# Review of antibody Fv variants against a Thermoproteota mitotic inducer protein phosphatase

Target sequence, possibly a single domain of the phosphatase: MGGKHGKYVYVKRGDGWYVKVRVFKNRPQDSPEKYLVVGPKRREAPITFQVLEEEDLPEEARRALYLV

Starting Fv: VH: QVQLVQSGAEVKKPGASVKVSCKASGYNITNYAINWMRQAPGQGLEWMGWIFLLIDYIKYADKFQGRVTFTLDTSISTAYMELSRLRSDDTAVYYCARKKGGTYGLAYWGQGTLVTVSS VL: DVVMTQSPLSLPVTLGQPASISCRSSQSVVGFAGYTYLHWYLQKPGQSPQLLIYKASNRASGVPDRFSGSGSGTDFTLKISRVEAEDVGVYYCMQGLHSPHTFGQGTKLEIK

Structure prediction before any mutation:
């Protein structure tokens, strides 16, 4: 899972696309900087990653999922 | 099989605290949010918040902020909800629940824990 | 908070007849890309809630096909095509998009 600075997950958007997200566990829970979208959207998530749903993220972080 | 088994009923006096447990089996408890709900006698369901250890995210509904604490003990696969400064209107059945993977609905529910707050 | 308003609150129904329950949200419960975060639960007497319908129209595992959900935006409907005795209980809609997640007040279905 993510490197020493954070954990990587995939988040399934409401439209079915998957977006890789780096979660910085030591940052404040509602901070926009806790969740960093990385890479382009994908049709599937690799089986080695935990998959979340967009509603599992704070509402403030969900917009970024749709900028890719 | 995913199961959520809650602790037994409790009777408390106003001003006390209660800690309800929710033991998870059949999966890694850190990988899904554990949601907490309550239901006062004869009333509807109320969402209290969730704890999602995988992403270090705890959310309390504003109504309970400052009185409720969610924790996990991963060594025994158990979630806890602690509610402090109890009032008579905190009398309710408390539920833990989680989603089924790939869906948004709460498919797995604990059996409920009745907490009665009375003088 | 997003308010979920159900109607009716009490629904007496004759066995074998259809039933319909409305749920309206104070804000859209449709996510940015068009998916609907509206779920329906049934709480039978003395039991924990059970999931019936997720994402507005998808039946959960083991739910009979006489149950269906529809709607979009802020207006949603749960229908039972032919009510059976085991359908008695309280039905709740729930939105899972906006924090805090919120439930409707419940609709008590009874056989008259």
């Amino acid at each position: 899972m993510g490197g020493k600075h954070g954990k990587y997950v995939y988040v399934k958007r409401g439209d079915g696309w998957y977006v890789k997200v780096r979660v910085f566990k030591n940052r404040p829970q509602d901070s926009p900087e806790k969740y960093l979208v990385v890479g382009p959207k994908r049709r599937e998530a690799p089986i080695t990653f935990q998959v979340l749903e967009e509603e599992d993220l704070p509402e403030e972080a969900r917009r970024a999922l749709y900028l890719v | 099989q995913v199961q959520l088994v809650q602790s037994g009923a409790e009777v408390k006096k106003p001003g006390a605290s209660v800690k309800v447990s929710c033991k998870a089996s059949g999966y890694n408890i850190t990988n899904y949010a554990i949601n907490w709900m309550r239901q006062a006698p004869g009333q509807g369901l109320e969402w209290m918040g969730w704890i999602f250890l995988l992403i270090d995210y705890i959310k309390y509904a504003d109504k309970f902020q400052g009185r409720v604490t969610f924790t996990l003990d991963t060594s025994i696969s158990t979630a806890y909800m602690e509610l402090s400064r109890l009032r008579s209107d905190d009398t309710a059945v408390y539920y833990c629940a989680r989603k089924k993977g790939g869906t948004y609905g709460l498919a797995y529910w604990g059996q409920g824990t009745l907490v009665t707050v009375s003088s | 908070d997003v308010v979920m308003t159900q109607s009716p609150l009490s629904l007496p129904v004759t066995l074998g007849q259809p039933a319909s329950i409305s749920c309206r949200s104070s804000q859209s419960v449709v996510g940015f890309a068009g998916y609907t975060y509206l779920h329906w639960y049934l709480q039978k007497p003395g039991q924990s809630p059970q999931l019936l319908i997720y994402k507005a129209s998808n039946r959960a595992s083991g739910v009979p096909d006489r149950f269906s959900g529809s709607g979009s935006g802020t207006d949603f409907t749960l229908k039972i095509s032919r009510v059976e005795a085991e359908d008695v209980g309280v039905y709740y809609c729930m939105q899972g998009l906006h924090s805090p997640h919120t439930f409707g007040q419940g609709t008590k279905l009874e056989i008259k």

The site includes an acidic, largely helical stretch from Glu53 to Glu59, followed by Arg62, Arg63 and Tyr66. Strands contribute the hydrophobic residues Val9, Val23, Tyr35 and Leu52, and loops add Gly14, Gln29, Asp30 and Gln50.

Binder residues carry H: for the heavy chain or L: for the light chain, and target residues have no prefix. Numbering is sequential along each chain and follows no antibody scheme. Every structure and effect described here comes from computational prediction, and none is measured. Each round edits the reference, meaning the best design so far.

## Round 1: H:I55F/H:G102R/L:G96R

Compared with the starting reference, H:I55F/H:G102R/L:G96R produces looser predicted binding. It puts an aromatic ring in CDR-H2 and replaces flexible glycines in CDR-H3 and CDR-L3 with long, charged side chains. Neither design has a reliable pose, and the edits come together, so the loss cannot be traced to any one of them.

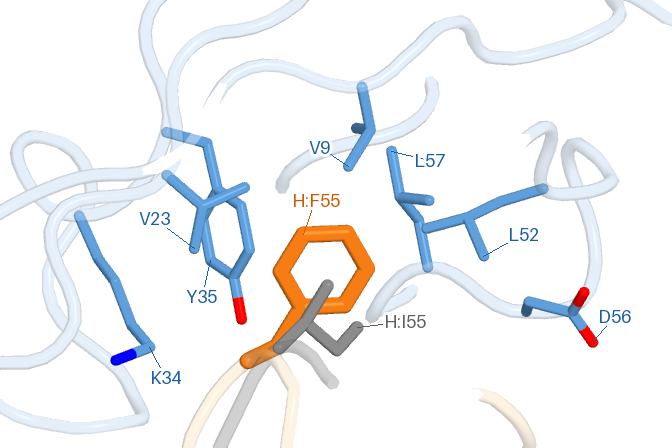
H:I55F is shown with the old side chain in gray, the new one in orange and target residues, including Val23, Tyr35 and Leu52, in blue. Each close-up shows one of several predicted models, with close polar atoms joined by dashes; some don't hold up in repeat predictions, and the text doesn't count them.

## Round 2: H:Y57L

In terms of predicted binding, H:Y57L is a step backward from the reference. This CDR-H2 position loses its ring and hydroxyl, but the placement of the Fv is too uncertain to say which contacts change.

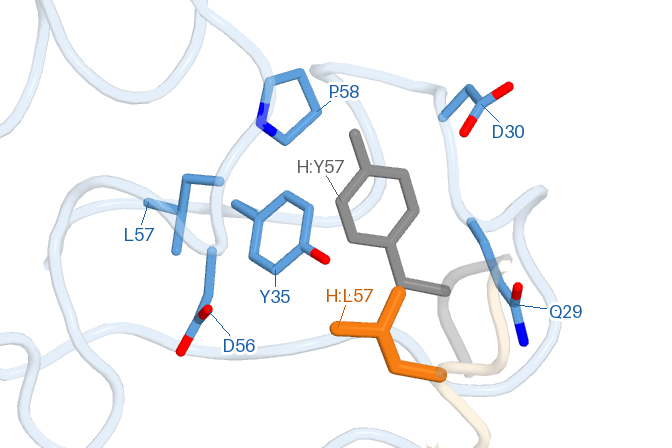
H:Y57L is shown with target Gln29, Asp30 and Pro58.

## Round 3: L:F32V

L:F32V pushes modelled binding downward. A small, branched side chain replaces a ring in CDR-L1, again with no dependable pose to explain the result.

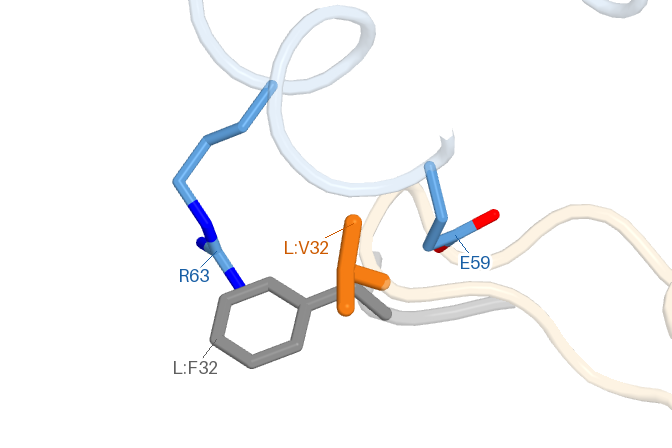
L:F32V is shown with target Glu59 and Arg63, the old binder overlaid on the new pose.

## Round 4: L:F32G

Predicted affinity for the L:F32G variant goes down. Contacts remain unresolved, but with both valine and glycine ranking below phenylalanine, the position may need a large hydrophobic surface.

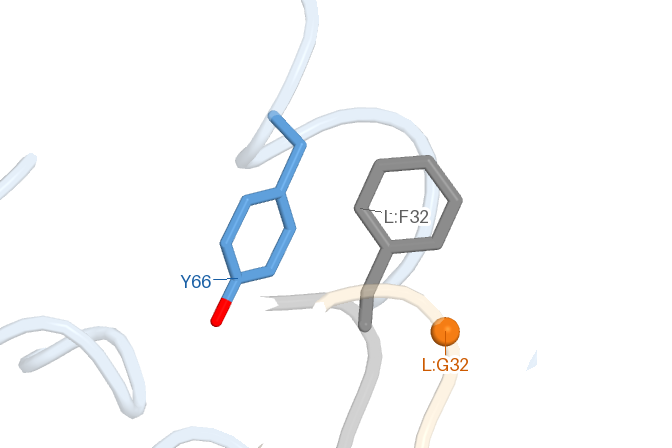
L:F32G is shown with target Tyr66.

## Round 5: H:F52G

For this binder, H:F52G hinders predicted binding. Removing this CDR-H2 side chain could cost packing or loosen the loop, though neither model is firm enough to tell. The starting design remains the reference.

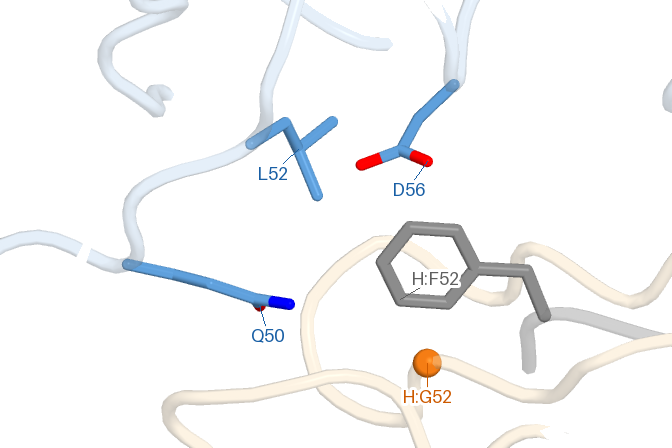
H:F52G is shown with target Gln50, Leu52 and Asp56.

## Round 6: L:Y35K

With L:Y35K, the computed interface is far better than that of the reference. The Fv now takes a well-defined pose, in which L:Lys35 of CDR-L1 rests against Gly14 and forms a salt bridge with Glu53. A positive charge beside the acidic stretch plausibly anchors the binder in a way that neutral tyrosine cannot. The edit is carried forward.

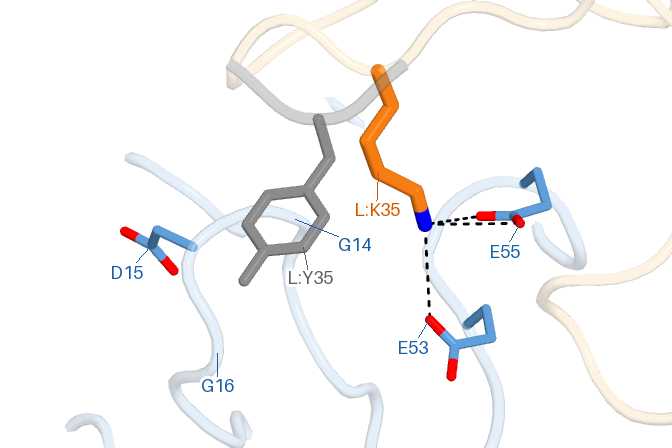
L:Y35K is shown with target Gly14, Asp15, Glu53 and Glu55.

## Round 7: L:Y37H

Against the new reference, L:Y37H produces much looser predicted binding. L:Tyr37 in CDR-L1 lies against Glu55, whereas the histidine variant cannot be placed reliably. The shorter side chain may fail to reach the glutamate. Tyrosine stays.

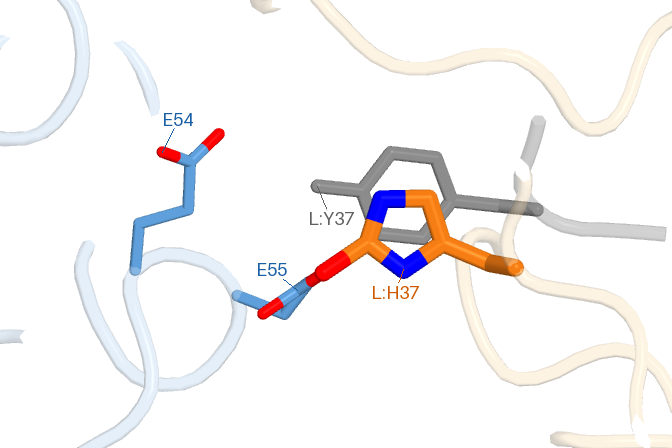
L:Y37H is shown with target Glu54 and Glu55.

## Round 8: H:N31P/H:F52W/H:G102N

H:N31P/H:F52W/H:G102N is a large step backward in modelled binding. In the reference, H:Asn31 of CDR-H1 contacts Gln50 and hydrogen-bonds to it through the backbone. H:Phe52 covers Leu52 and Asp56, and H:Gly102 grazes Glu53, Glu55 and Asp56.

The variant has no settled pose and is dropped. Proline could distort the backbone, or either larger side chain could crowd the interface, but this round cannot separate those possibilities.

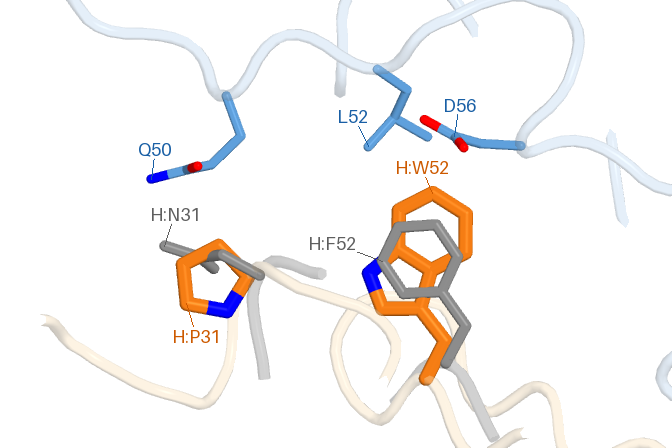
H:F52W and H:N31P are shown with target Gln50, Leu52 and Asp56.

## Round 9: H:G101R

H:G101R pushes predicted binding upward. Glycine at this CDR-H3 position makes no lasting contact, while arginine lies along Val51 and hydrogen-bonds to its backbone. H:Tyr104 also gains packing against Glu53. The benefit probably comes from arginine's reach and hydrogen-bond donors, with a charge that suits the acidic surroundings. This variant becomes the reference.

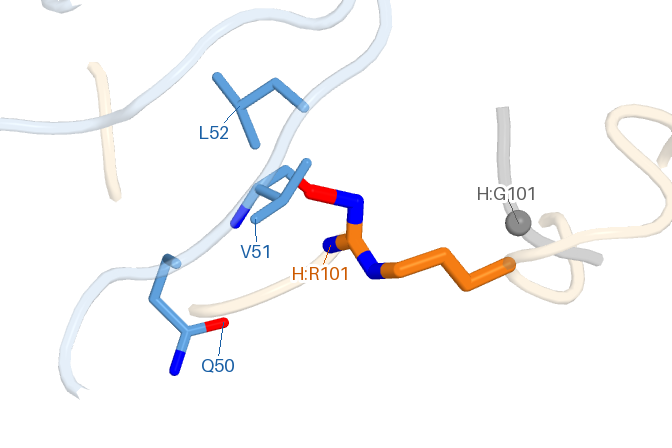
H:G101R is shown with target Gln50, Val51 and Leu52.

## Round 10: H:K99N

Predicted affinity falls with H:K99N. H:Lys99 in CDR-H3 forms salt bridges with Glu55 and Asp56, whereas asparagine offers only a hydrogen bond to Asp56. Other contacts shift too: H:Leu54 leaves Val9, the backbone hydrogen bond of H:Ile55 moves from Tyr35 to Lys34, and H:Tyr104 gains a hydrogen bond to the Glu55 backbone. The lost charge pairing is the likeliest cause, and lysine stays.

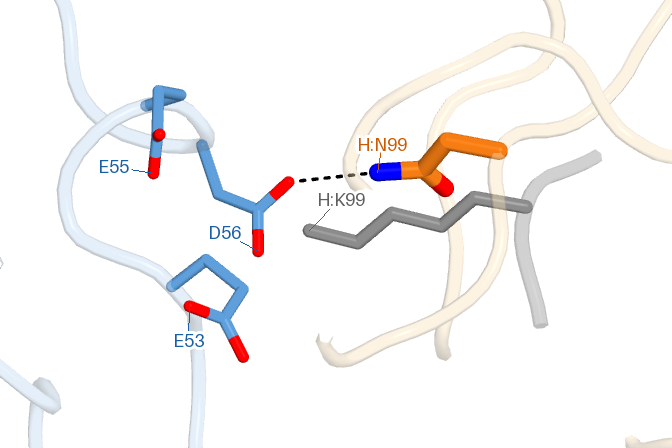
H:K99N is shown with target Glu53, Glu55 and Asp56.

## Round 11: H:I55Y/H:Y57L/L:A33F

H:I55Y/H:Y57L/L:A33F severely hinders modelled binding. In the reference, H:Ile55 nestles among Val23, Leu52 and Leu57, with its backbone bonded to Tyr35. H:Tyr57 meets Gln29 and Pro58, and L:Ala33 of CDR-L1 fits against Gly14, Asp15 and Tyr66.

The variant lacks a reliable pose and is set aside. The new rings may overfill snug spaces, and H:Y57L alone is unfavorable in round 2, but each edit's share here is unknown.

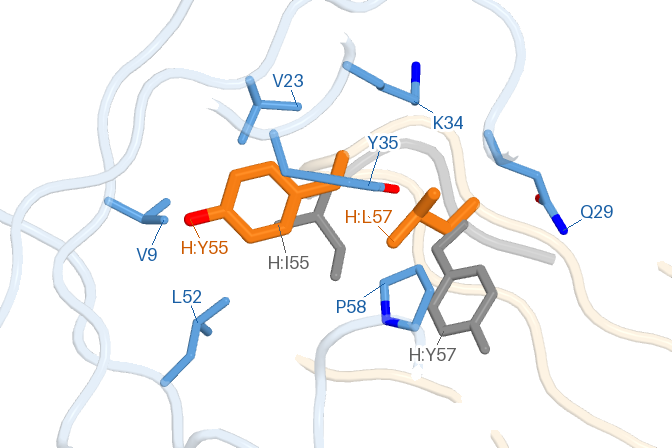
H:I55Y and H:Y57L are overlaid on the earlier design's pose, with target Val23, Gln29, Leu52 and Pro58.

## Round 12: L:S99D

The computed interface for L:S99D is about equal to that of the reference. Both residues at this CDR-L3 position hydrogen-bond to Glu59 through their backbone, which may explain why even a negative side chain is tolerated. The reference keeps serine.

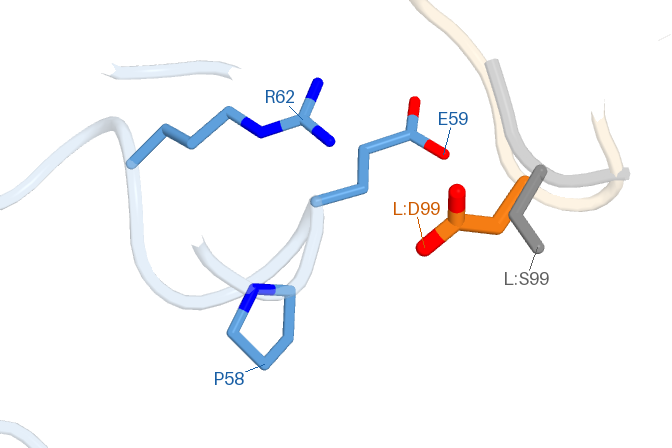
L:S99D is shown with target Pro58, Glu59 and Arg62.

## Round 13: H:Y57S

H:Y57S produces far looser predicted binding than the reference. Tyrosine leans on Gln29 and Pro58, and with serine the pose becomes uncertain. Since leucine also falls short here, neither a small hydroxyl-bearing residue nor an aliphatic one seems able to replace the phenol ring. Tyrosine is retained.

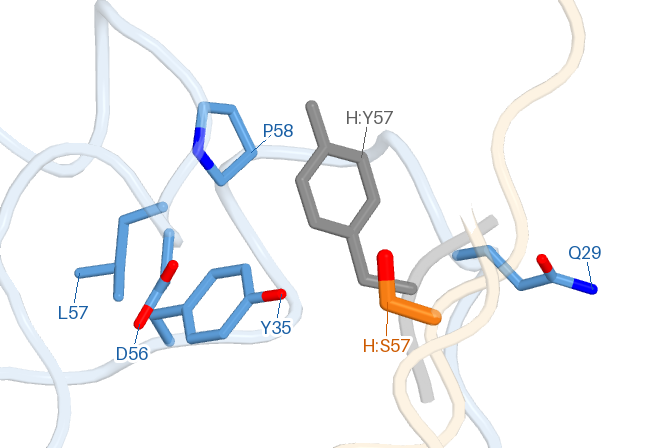
H:Y57S is shown with target Gln29, Tyr35 and Pro58.

## Round 14: H:F52L

In predicted binding, H:F52L is an improvement over the reference. Leucine keeps phenylalanine's contacts with Leu52 and Asp56. Nearby, H:Leu54 gains packing against Leu52 and H:Ile55 against Tyr35, while H:Asp56 loses touch with Lys34.

A medium-sized hydrophobic residue may let CDR-H2 settle more closely. That reading fits the loss with glycine and, less directly, the combination containing tryptophan. The edit is carried forward.

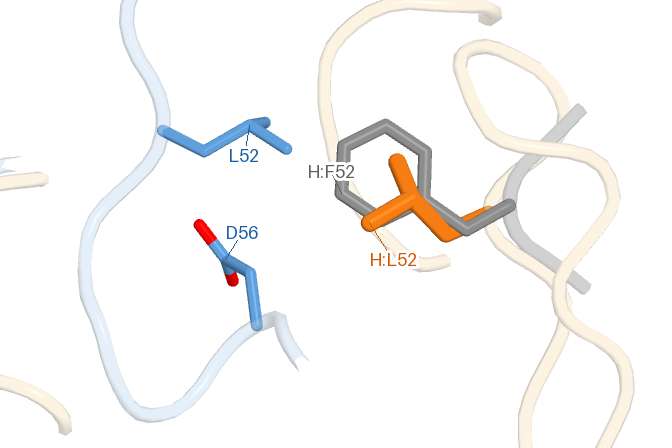
H:F52L is shown with target Leu52 and Asp56.

## Round 15: H:N31G

Predicted affinity for H:N31G stays about the same. The hydrogen bond to Gln50 gives way to a faint contact with Leu52, and H:Tyr57 loses its packing against Gln29. The contacts do not explain why these losses cost so little. The reference keeps asparagine.

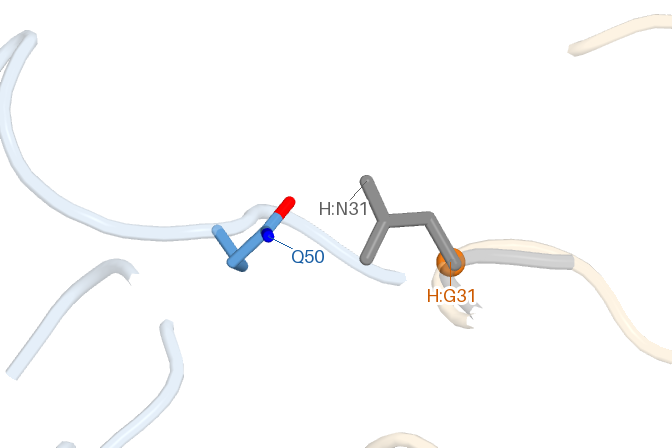
H:N31G is shown with target Gln50.

## Round 16: H:D56W/H:Y104K/L:Y35Q by way of L:K35Q

H:D56W/H:Y104K/L:K35Q helps predicted binding. In CDR-H2, H:Asp56 packs only against Lys25, whereas tryptophan spreads across Gly6, Lys7, Val23, Phe24 and Lys25 and keeps the backbone hydrogen bond to Gln29. In CDR-H3, H:Tyr104 touches Glu53 and Glu55; lysine keeps the Glu55 contact and adds a salt bridge to it. L:Lys35, which by now only rests against Gly14, becomes a glutamine that hydrogen-bonds to Glu54.

Elsewhere, the backbone of H:Leu54 gains a hydrogen bond to Lys7, and Asp30 gains a hydrogen bond from H:Tyr57 and a salt bridge with H:Lys59. Broader packing and new polar pairings could both contribute, but no single edit can be credited. All three are kept.

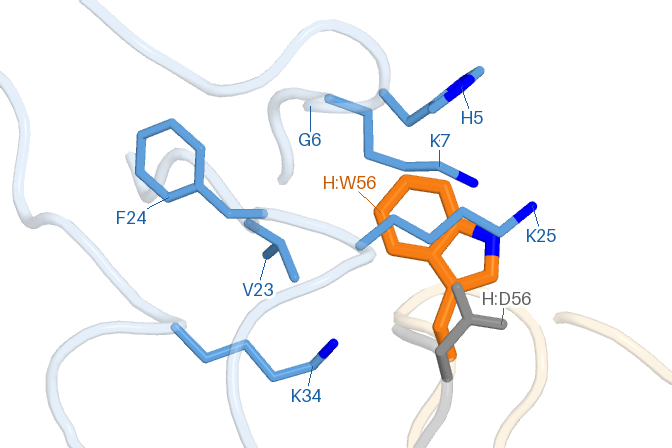
H:D56W is shown with target Gly6, Lys7, Val23, Phe24 and Lys25.

## The best-ranked design

The round 16 variant leads the series, with predicted binding far better than that of the start. It differs from the start by H:F52L/H:D56W/H:G101R/H:Y104K/L:Y35Q, and its interface is modelled with confidence.

Final Fv: VH: QVQLVQSGAEVKKPGASVKVSCKASGYNITNYAINWMRQAPGQGLEWMGWILLLIWYIKYADKFQGRVTFTLDTSISTAYMELSRLRSDDTAVYYCARKKRGTKGLAYWGQGTLVTVSS VL: DVVMTQSPLSLPVTLGQPASISCRSSQSVVGFAGQTYLHWYLQKPGQSPQLLIYKASNRASGVPDRFSGSGSGTDFTLKISRVEAEDVGVYYCMQGLHSPHTFGQGTKLEIK

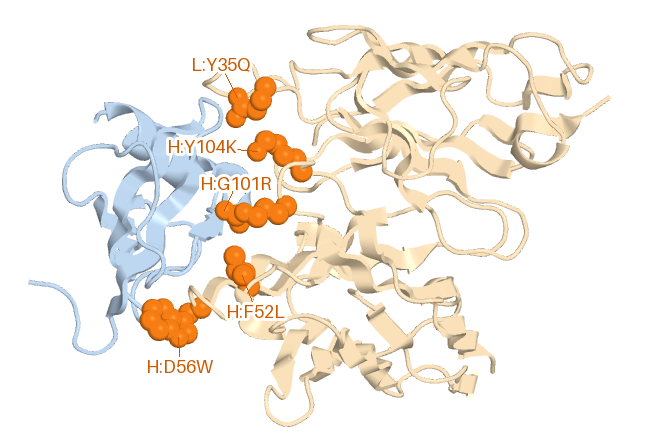
The whole final complex is shown with the target in pale blue, the binder in pale orange and the side chains that differ from the start as orange spheres.

## What this target wants from a binder

The predictions favor a positively charged CDR-H3 facing the acidic stretch. In the final model, H:Lys99 pairs with Glu53, Glu55 and Asp56, H:Lys104 pairs with Glu55, and H:Arg101 reaches the Val51 backbone.

In CDR-H2 they favor hydrophobic side chains of fitting size: leucine at H:52, the aliphatic H:Leu54 and H:Ile55 against the strands, and tyrosine at H:57. H:Trp56 adds broad contact, although it and H:Lys104 are tested only in combination.

In CDR-L1 they favor L:Phe32 against Arg62, Arg63 and Tyr66, and L:Tyr37 against Glu55. A flexible polar residue suits L:35, where lysine gives a large predicted gain alone and glutamine appears in the best combination.

H:31 tolerates glycine and L:99 tolerates aspartate, without benefit. The models argue against neutralizing H:Lys99, stripping H:52 to glycine, or shrinking H:Tyr57, L:Phe32 or L:Tyr37. Proline at H:31, tryptophan at H:52 and added bulk at H:55, H:102, L:33 or L:96 also warrant caution, though that evidence comes only from combined edits.